How does a small protein grip an exposed strand whose backbone needs hydrogen-bond partners, when the surface around it mixes greasy patches with charged side chains? That is the problem posed by this site on the EcoKI restriction-modification system protein HsdS from Lachnospiraceae. Every structure and outcome here is computed, and none rests on a binding measurement.

Target sequence: MKYIKLKEVCMINMGQSPDSSSYNEKKEGIPFYQGNADFGEKYPITRVWCNTPIKIAQSGDILISVRAPIGALNYAKEECCIGRGLAAITPDKEKMSLEFVYWFLKGKNLELNRKGTGSTFKAISRKVLEEIMIPDINLKKQCEYANVLEKIHAAIQMRKQELKHLDFLLKARFVEMFGDVIHNDRKWECRKFSDITASRLGKMLDTKHQTGTCQYSYLANFNVQWFGFELKNLNKMDFNEKDREEFCLEDGDLLVCEGGEIGRCAVWHNQVENCFFQKALHRVRCNQEIILPDYLAWWFKYNCDHGGFVAIEGAKATISHLTGAKMKMLNVTVPPIGLQKQFTSFVNQVDKSKVVITNIRIFVRTTVERIEVKK

Starting 68-residue minibinder: MESNEDFAKRLRKELGPNVYVKADGNTLLIYVDEDGEFDEEEFDFDEDDFDQVFDFSDNDYDDEEEER

Predicted complex (target, then binder):
Amino acid sequence: MKYIKLKEVCMINMGQSPDSSSYNEKKEGIPFYQGNADFGEKYPITRVWCNTPIKIAQSGDILISVRAPIGALNYAKEECCIGRGLAAITPDKEKMSLEFVYWFLKGKNLELNRKGTGSTFKAISRKVLEEIMIPDINLKKQCEYANVLEKIHAAIQMRKQELKHLDFLLKARFVEMFGDVIHNDRKWECRKFSDITASRLGKMLDTKHQTGTCQYSYLANFNVQWFGFELKNLNKMDFNEKDREEFCLEDGDLLVCEGGEIGRCAVWHNQVENCFFQKALHRVRCNQEIILPDYLAWWFKYNCDHGGFVAIEGAKATISHLTGAKMKMLNVTVPPIGLQKQFTSFVNQVDKSKVVITNIRIFVRTTVERIEVKK
Amino acid sequence: MESNEDFAKRLRKELGPNVYVKADGNTLLIYVDEDGEFDEEEFDFDEDDFDQVFDFSDNDYDDEEEER
Repeated sequence: MKYIKLKEVCMINMGQSPDSSSYNEKKEGIPFYQGNADFGEKYPITRVWCNTPIKIAQSGDILISVRAPIGALNYAKEECCIGRGLAAITPDKEKMSLEFVYWFLKGKNLELNRKGTGSTFKAISRKVLEEIMIPDINLKKQCEYANVLEKIHAAIQMRKQELKHLDFLLKARFVEMFGDVIHNDRKWECRKFSDITASRLGKMLDTKHQTGTCQYSYLANFNVQWFGFELKNLNKMDFNEKDREEFCLEDGDLLVCEGGEIGRCAVWHNQVENCFFQKALHRVRCNQEIILPDYLAWWFKYNCDHGGFVAIEGAKATISHLTGAKMKMLNVTVPPIGLQKQFTSFVNQVDKSKVVITNIRIFVRTTVERIEVKK
Repeated sequence: MESNEDFAKRLRKELGPNVYVKADGNTLLIYVDEDGEFDEEEFDFDEDDFDQVFDFSDNDYDDEEEER
């Protein structure tokens, strides 16, 4: 595939902020966009106007953030003033498709961030943008590839909406079956957390005493999301034979974050063999004659969403932790086990339907010149 | 909700015979062949014949998660 510098096929207009006295909120002049903070999903959201613009982008230009976060993109919906946090890219319509350039630049985000200079407020220069290598292919091919990308993007956005609807369905079913578990409007039996579960904090990470001789994957706080795990490129640390007996994970274990979002948890289903967990997580093993992990996970979610953990969160200025002591004091509503089993079955059916796409790679094969065919 | 594999098959039908779509876990792999058509049912071509043009990985989802 042949590549060409972006500057040979696009005009690049580096933004420049006018004096702040020229800004207004009275809609006088043209919209002013200073940086990534003004970006919306596709088009910037106008909060400020400028009567005396210095650098002007045209309708249809690509706007790119040249200050942190570097590489974010929007389209200019209309003529606008661009500040020093932005650049406008105007493709030569005879050589380049606007959408193709947009999608190509979107795929360059990591590369552009590496090329940023500065310690605290990284920025990229005109030269960095000018020297971006973009495929030198004809307009027809560019439009075909852009069309493919637009369709894929739209389909992925629809799947993201489907995931949100599935989450809503589970939430609605939980409330339908169990009511308000904070105020216990259904008058379910309540049990102390410590009476119906066995919990254990994970192994402390002590970087000074790691030998590297018995490295195993482990879960940390960020690996546990609501009802799921981020398992890509797990961290590793030493777990000797005794550690592996103590910190093992079994199917049905509920992993609850000690810090961050109070009560955030997910049910383990042996997704990774020989996987352990760090001190930032509680491993909660339910007495499944009394309480099922899926019900308890949604009990945590309901409390988190509806203020059930306000007393645990403490003072606003301090980081709250769900300590083992705090967990022992939790009063858990315990519906009949049959209802919990019905909910678990519903969760399992929905979870089998939930899938995500986190990476998209596109490969092309171009026409090979034909050797003459005999006549 | 359809599987990633079934999603790839549906996209393949929507995108046309010169586009092959394959799921590999949570990664969507798309192959565009300007001169040929793909078998709708089988992955039967040499990936080395294709150049990667786009890679939209992980970072679309990363920065909102939390500190480390």

The binder's second and third strands flank the target strand around N359 to R365. Each mutant is built on the working design, the best so far, and compared with it. Changes are always in the binder.

## Polar replacements

What follows from N to Q at position 26, Y to E at 31, D to E at 35 and E to N at 66?

Predicted affinity is lower, so the starting design stays. Position 31 trades packing on target F363 for a salt bridge to R365, while binder D33 loses its own bridge to that arginine. The charge may simply have changed partners. Position 26 also loses target V356, and position 35 loses T367.

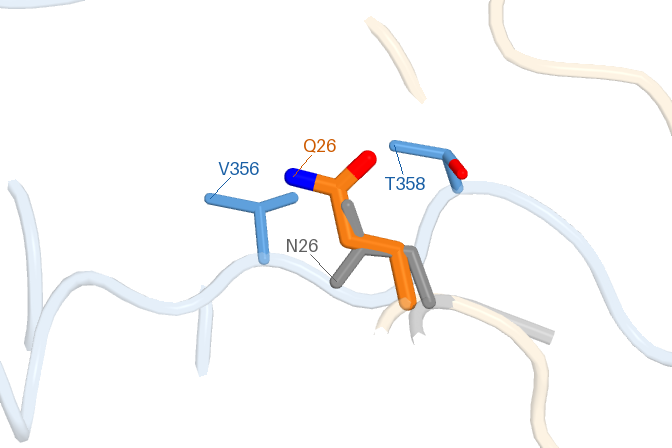
N to Q at position 26 beside target V356 and T358, with the old side chain gray, the new one orange and target residues blue. The close-ups each come from a single predicted structure, whose polar contacts are dashed; the description keeps to bonds found in a majority of the models.

## One methyl group

What does V to I at position 53 do?

It gives higher predicted affinity and becomes the working design. In the third strand, valine packs against target V364. Isoleucine keeps that contact and the backbone pairing, and also packs against target M1, Y145 and I362. Its extra carbon probably fills hydrophobic space while retaining the branched shape that suits a strand.

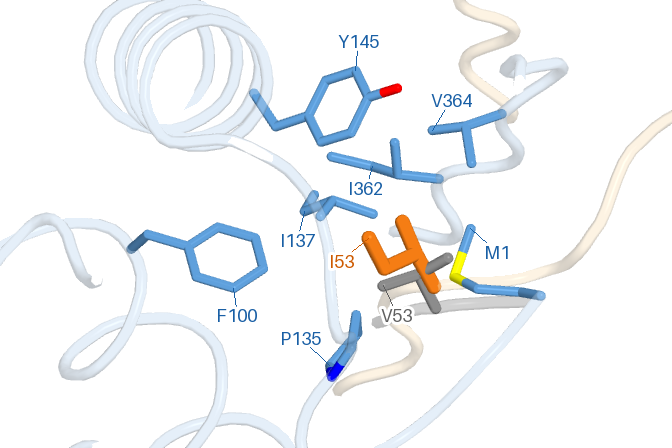
V to I at position 53 among target M1, Y145, I362 and V364.

## The second strand and two loops

How does a mutant fare with N to D at position 26, I to V at 30, V to I at 32 and D to L at 58?

Predicted affinity is higher, and all four changes carry forward. Binder I32 extends its packing from target Y145 to V148, I362 and V364, while V30 keeps its predecessor's partners. Binder L58 exchanges a salt bridge to target K160 for contact with I156, I357, T358 and I360. Binder D26 hydrogen-bonds to target T358, though it lies near the like-charged E230. Added hydrophobic burial is a plausible cause, but no single change can be credited.

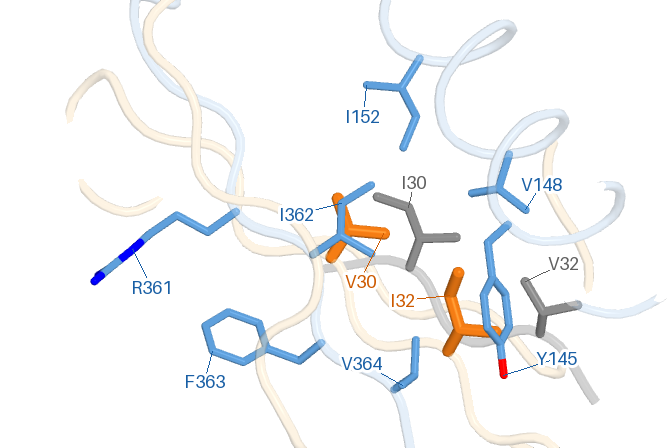
V to I at position 32 and I to V at 30, with target Y145, V148, I152 and I362.

## Positions along both strands

What about D to N at position 26, Y to G at 31, D to S at 33 and I to V at 53?

This mutant has lower predicted affinity and is dropped. Glycine scarcely reaches target F363, serine makes a hydrogen bond to R365 in place of a salt bridge, and valine gives up packing on Y145 and I362. Packing and charge pairing may both suffer.

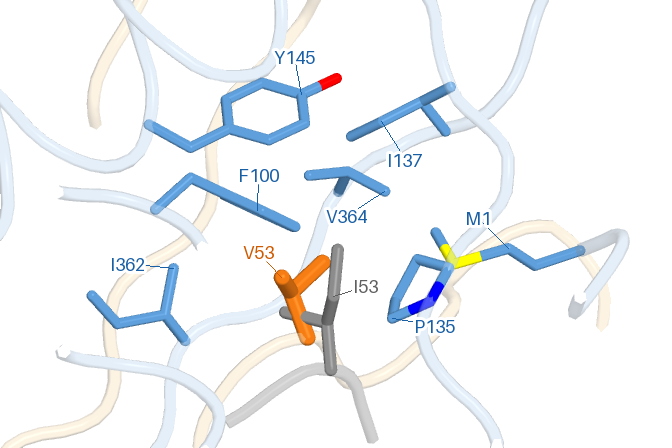
I to V at position 53 near target Y145, I362 and V364.

## The acidic tail

Does E to A at position 64 matter?

Predicted affinity is about the same, and the working design is kept. Neither side chain holds a lasting contact with the target, so this charge seems dispensable.

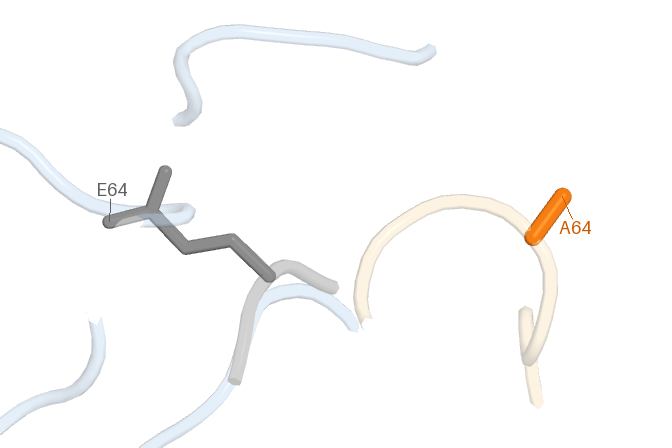
E to A at position 64, with the old binder laid onto the new pose and no target residue close enough to draw.

## Helix, loop and strand

What comes of F to M at position 7, N to F at 18, Y to N at 31 and I to A at 32?

Much lower predicted affinity rules this mutant out. In the binder's helix, methionine loses phenylalanine's contacts with target A155 and I156. Alanine keeps packing on target Y145 but loses V148, I362 and V364, and N31 only grazes F363. Binder F18 forfeits a hydrogen bond to target E144 and finds no replacement. Together the changes probably leave the interface underfilled.

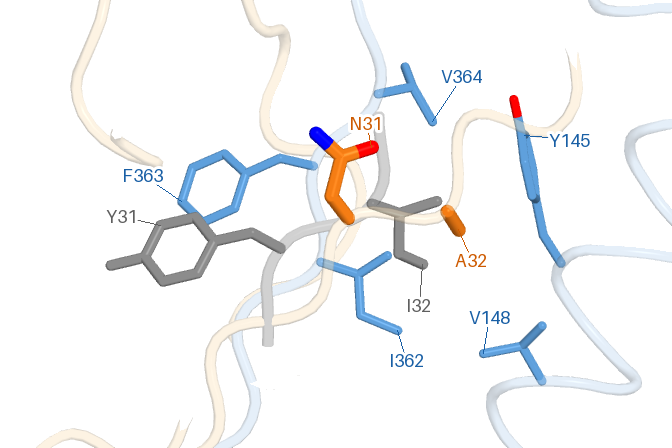
I to A at position 32 and Y to N at 31, with target Y145, V148, F363 and V364.

## Tryptophan, arginine and glycine

What happens with F to W at position 7, I to R at 32, D to W at 33 and D to G at 51?

Predicted affinity comes out lower, so nothing is kept. Binder R32 gains a salt bridge to target E144 but loses V148, I362 and V364, suggesting that a charge pair substitutes poorly for packing here. Binder W33 cannot form the salt bridge to target R365, and W7 loses I357. Glycine preserves the backbone pairing at 51.

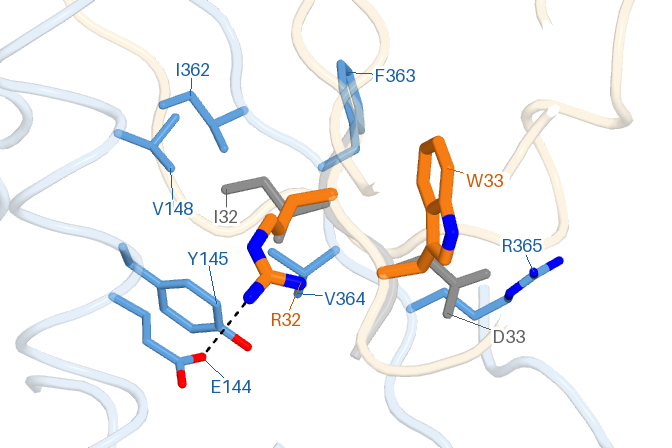
I to R at position 32 and D to W at 33, with target E144, Y145 and R365.

## Aromatics and acids

What is the effect of V to F at position 19, E to F at 34, D to A at 48 and D to E at 55?

The mutant is set aside with lower predicted affinity. Binder F34 picks up target M1, I137 and V364, but loses the salt bridge to K141 and the backbone pairing with R365. The ring may disturb the end of the strand. Binder F19 still touches only target V148, A48 just brushes T366, and E55 retains the bridge to R361.

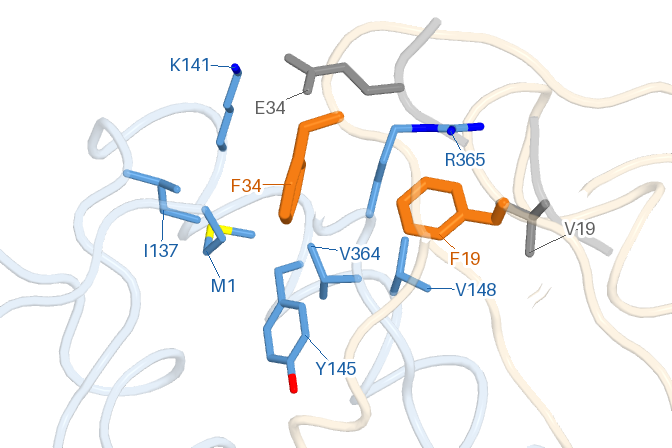
E to F at position 34 and V to F at 19, with target I137, K141, V148 and R365.

## The third strand and beyond

Where do L to M at position 11, E to L at 34, F to A at 54 and F to T at 56 lead?

They yield higher predicted affinity and a new working design. Binder L34 also gives up the bridge to target K141, but it keeps the backbone pairing with R365 and packs on V364 and T366, while binder D35 takes over the bridge. Binder M11 settles against target A155.

Removing the rings at 54 and 56 sacrifices packing on target W103 and L149, yet T56 gains a hydrogen bond to the backbone of K106. Smaller side chains may let this strand sit closer, although their contribution is not isolated.

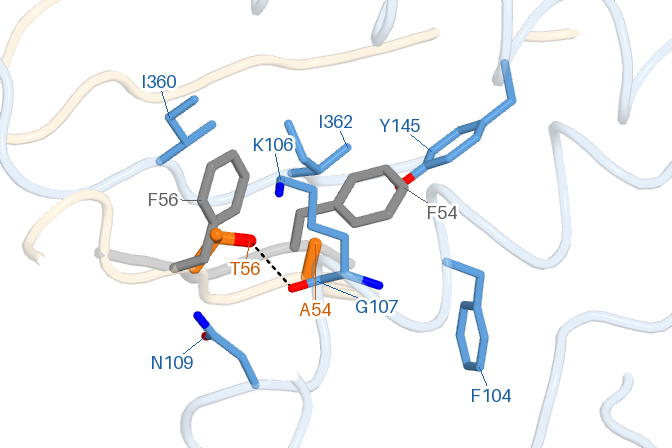
F to A at position 54 and F to T at 56, with target K106, G107, I360 and I362.

## Swapping charge and grease

How do L to K at position 28, L to V at 34, D to F at 55 and Y to L at 61 turn out?

Predicted affinity is far lower, and the mutant is discarded. The model cannot place it reliably, so any explanation is tentative. In the working design, L28 rests on target I357 and D55 pairs with R361. Burying a lysine or removing that acid could be costly.

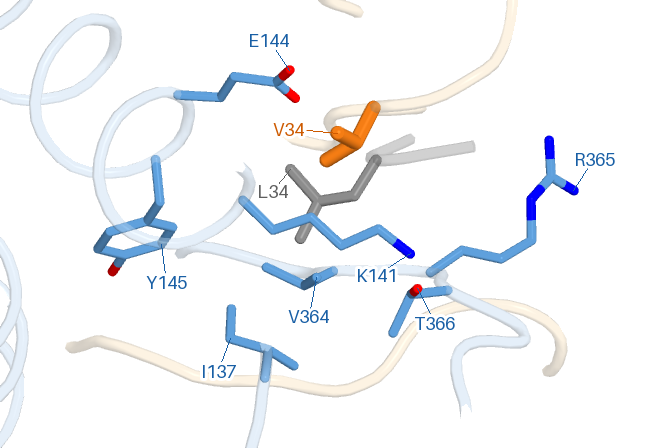
L to V at position 34, laid onto the earlier design's pose, near target K141, V364 and T366.

## From end to end

What results from S to Q at position 3, T to L at 27, Y to L at 31 and E to Y at 65?

Predicted affinity is again much lower, and the working design stands. Binder Y65 loses the salt bridge to target R264. Binder L27 reaches target K232, while D26 loses its bridge to that lysine. However, L31 still packs on target F363 and position 3 remains peripheral, so the contacts do not fully explain the size of the drop.

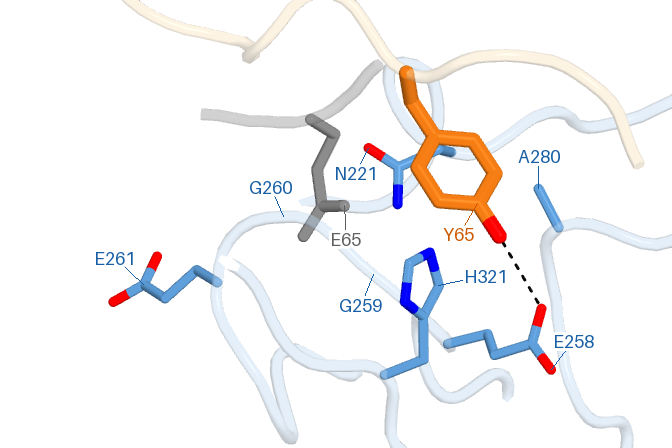
E to Y at position 65 near target N221, E261 and A280.

## Glycine alone

What does Y to G at position 31 do by itself?

Lower predicted affinity means tyrosine stays. Its packing on target F363 nearly vanishes, and neighboring binder residues L29 and V30 lose packing on F363 and I362, respectively. Since leucine, asparagine and glutamate here also appear only in mutants with lower predicted affinity, the ring may both cover F363 and steady the strand.

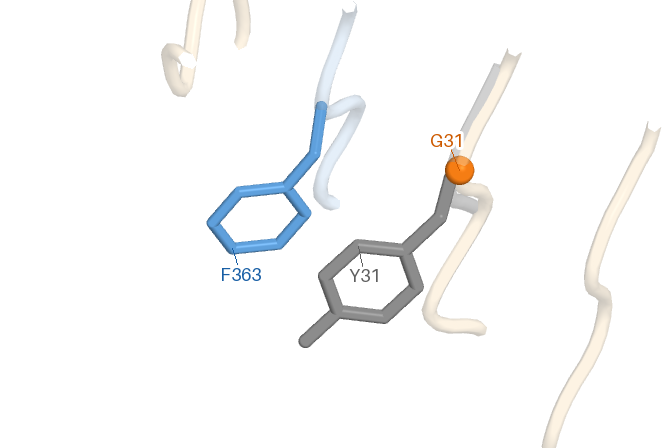
Y to G at position 31 beside target F363.

## Charge and size together

What follows from D to R at position 26, D to S at 33, I to V at 53 and A to F at 54?

With far lower predicted affinity, this mutant is not adopted. Position 26 loses its salt bridge to target K232, and position 33 its bridge to R365. Binder V53 loses target P135. Binder F54 adds packing on target K106, L149 and I360, but T56 loses its hydrogen bond to K106, perhaps because the ring crowds it away.

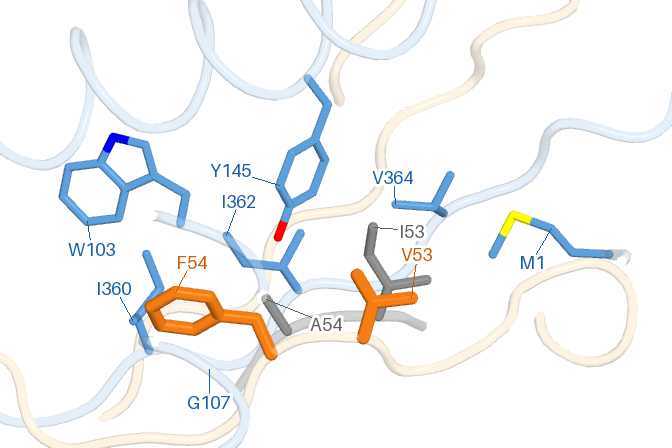
I to V at position 53 and A to F at 54, with target G107, Y145, I360 and I362.

## What the predictions favor

The best design is the mutant that introduces M11, L34, A54 and T56 on top of the earlier retained changes. Its predicted affinity is far higher than the starting design's, and its interface is modelled with confidence.

Final sequence: MESNEDFAKRMRKELGPNVYVKADGDTLLVYIDLDGEFDEEEFDFDEDDFDQIADTSLNDYDDEEEER

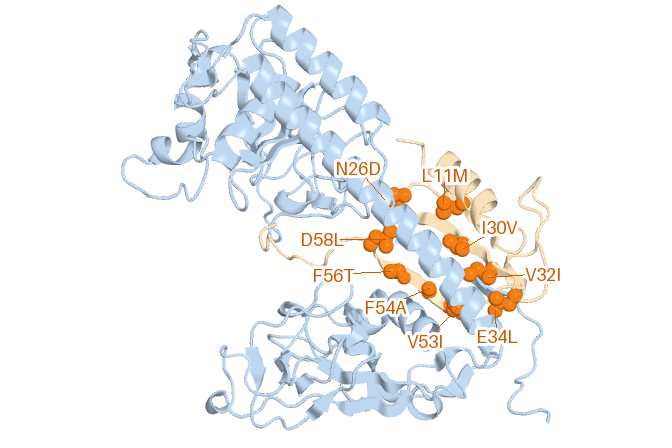
The final complex, with the target pale blue, the binder pale orange and side chains that differ from the start as orange spheres.

The predictions favor backbone pairing along both sides of the target's T358 to R365 stretch, backed by fitted hydrophobic side chains. The clearest preferences, each tested alone, are binder I53 over valine near target Y145 and V364, and binder Y31 over glycine against target F363.

Grouped changes give weaker support to binder I32, L34 and L58 for aliphatic packing, F7 against the target helix around I156, and small residues at 54 and 56. Acids at binder positions 26, 33, 35, 55 and 65 complement target K232, R365, K141, R361 and R264, respectively.

The predictions argue against trimming the side chains at 31, 32 or 53, putting positive charge into the hydrophobic contacts, removing paired acids, or adding bulk at the expense of backbone hydrogen bonds.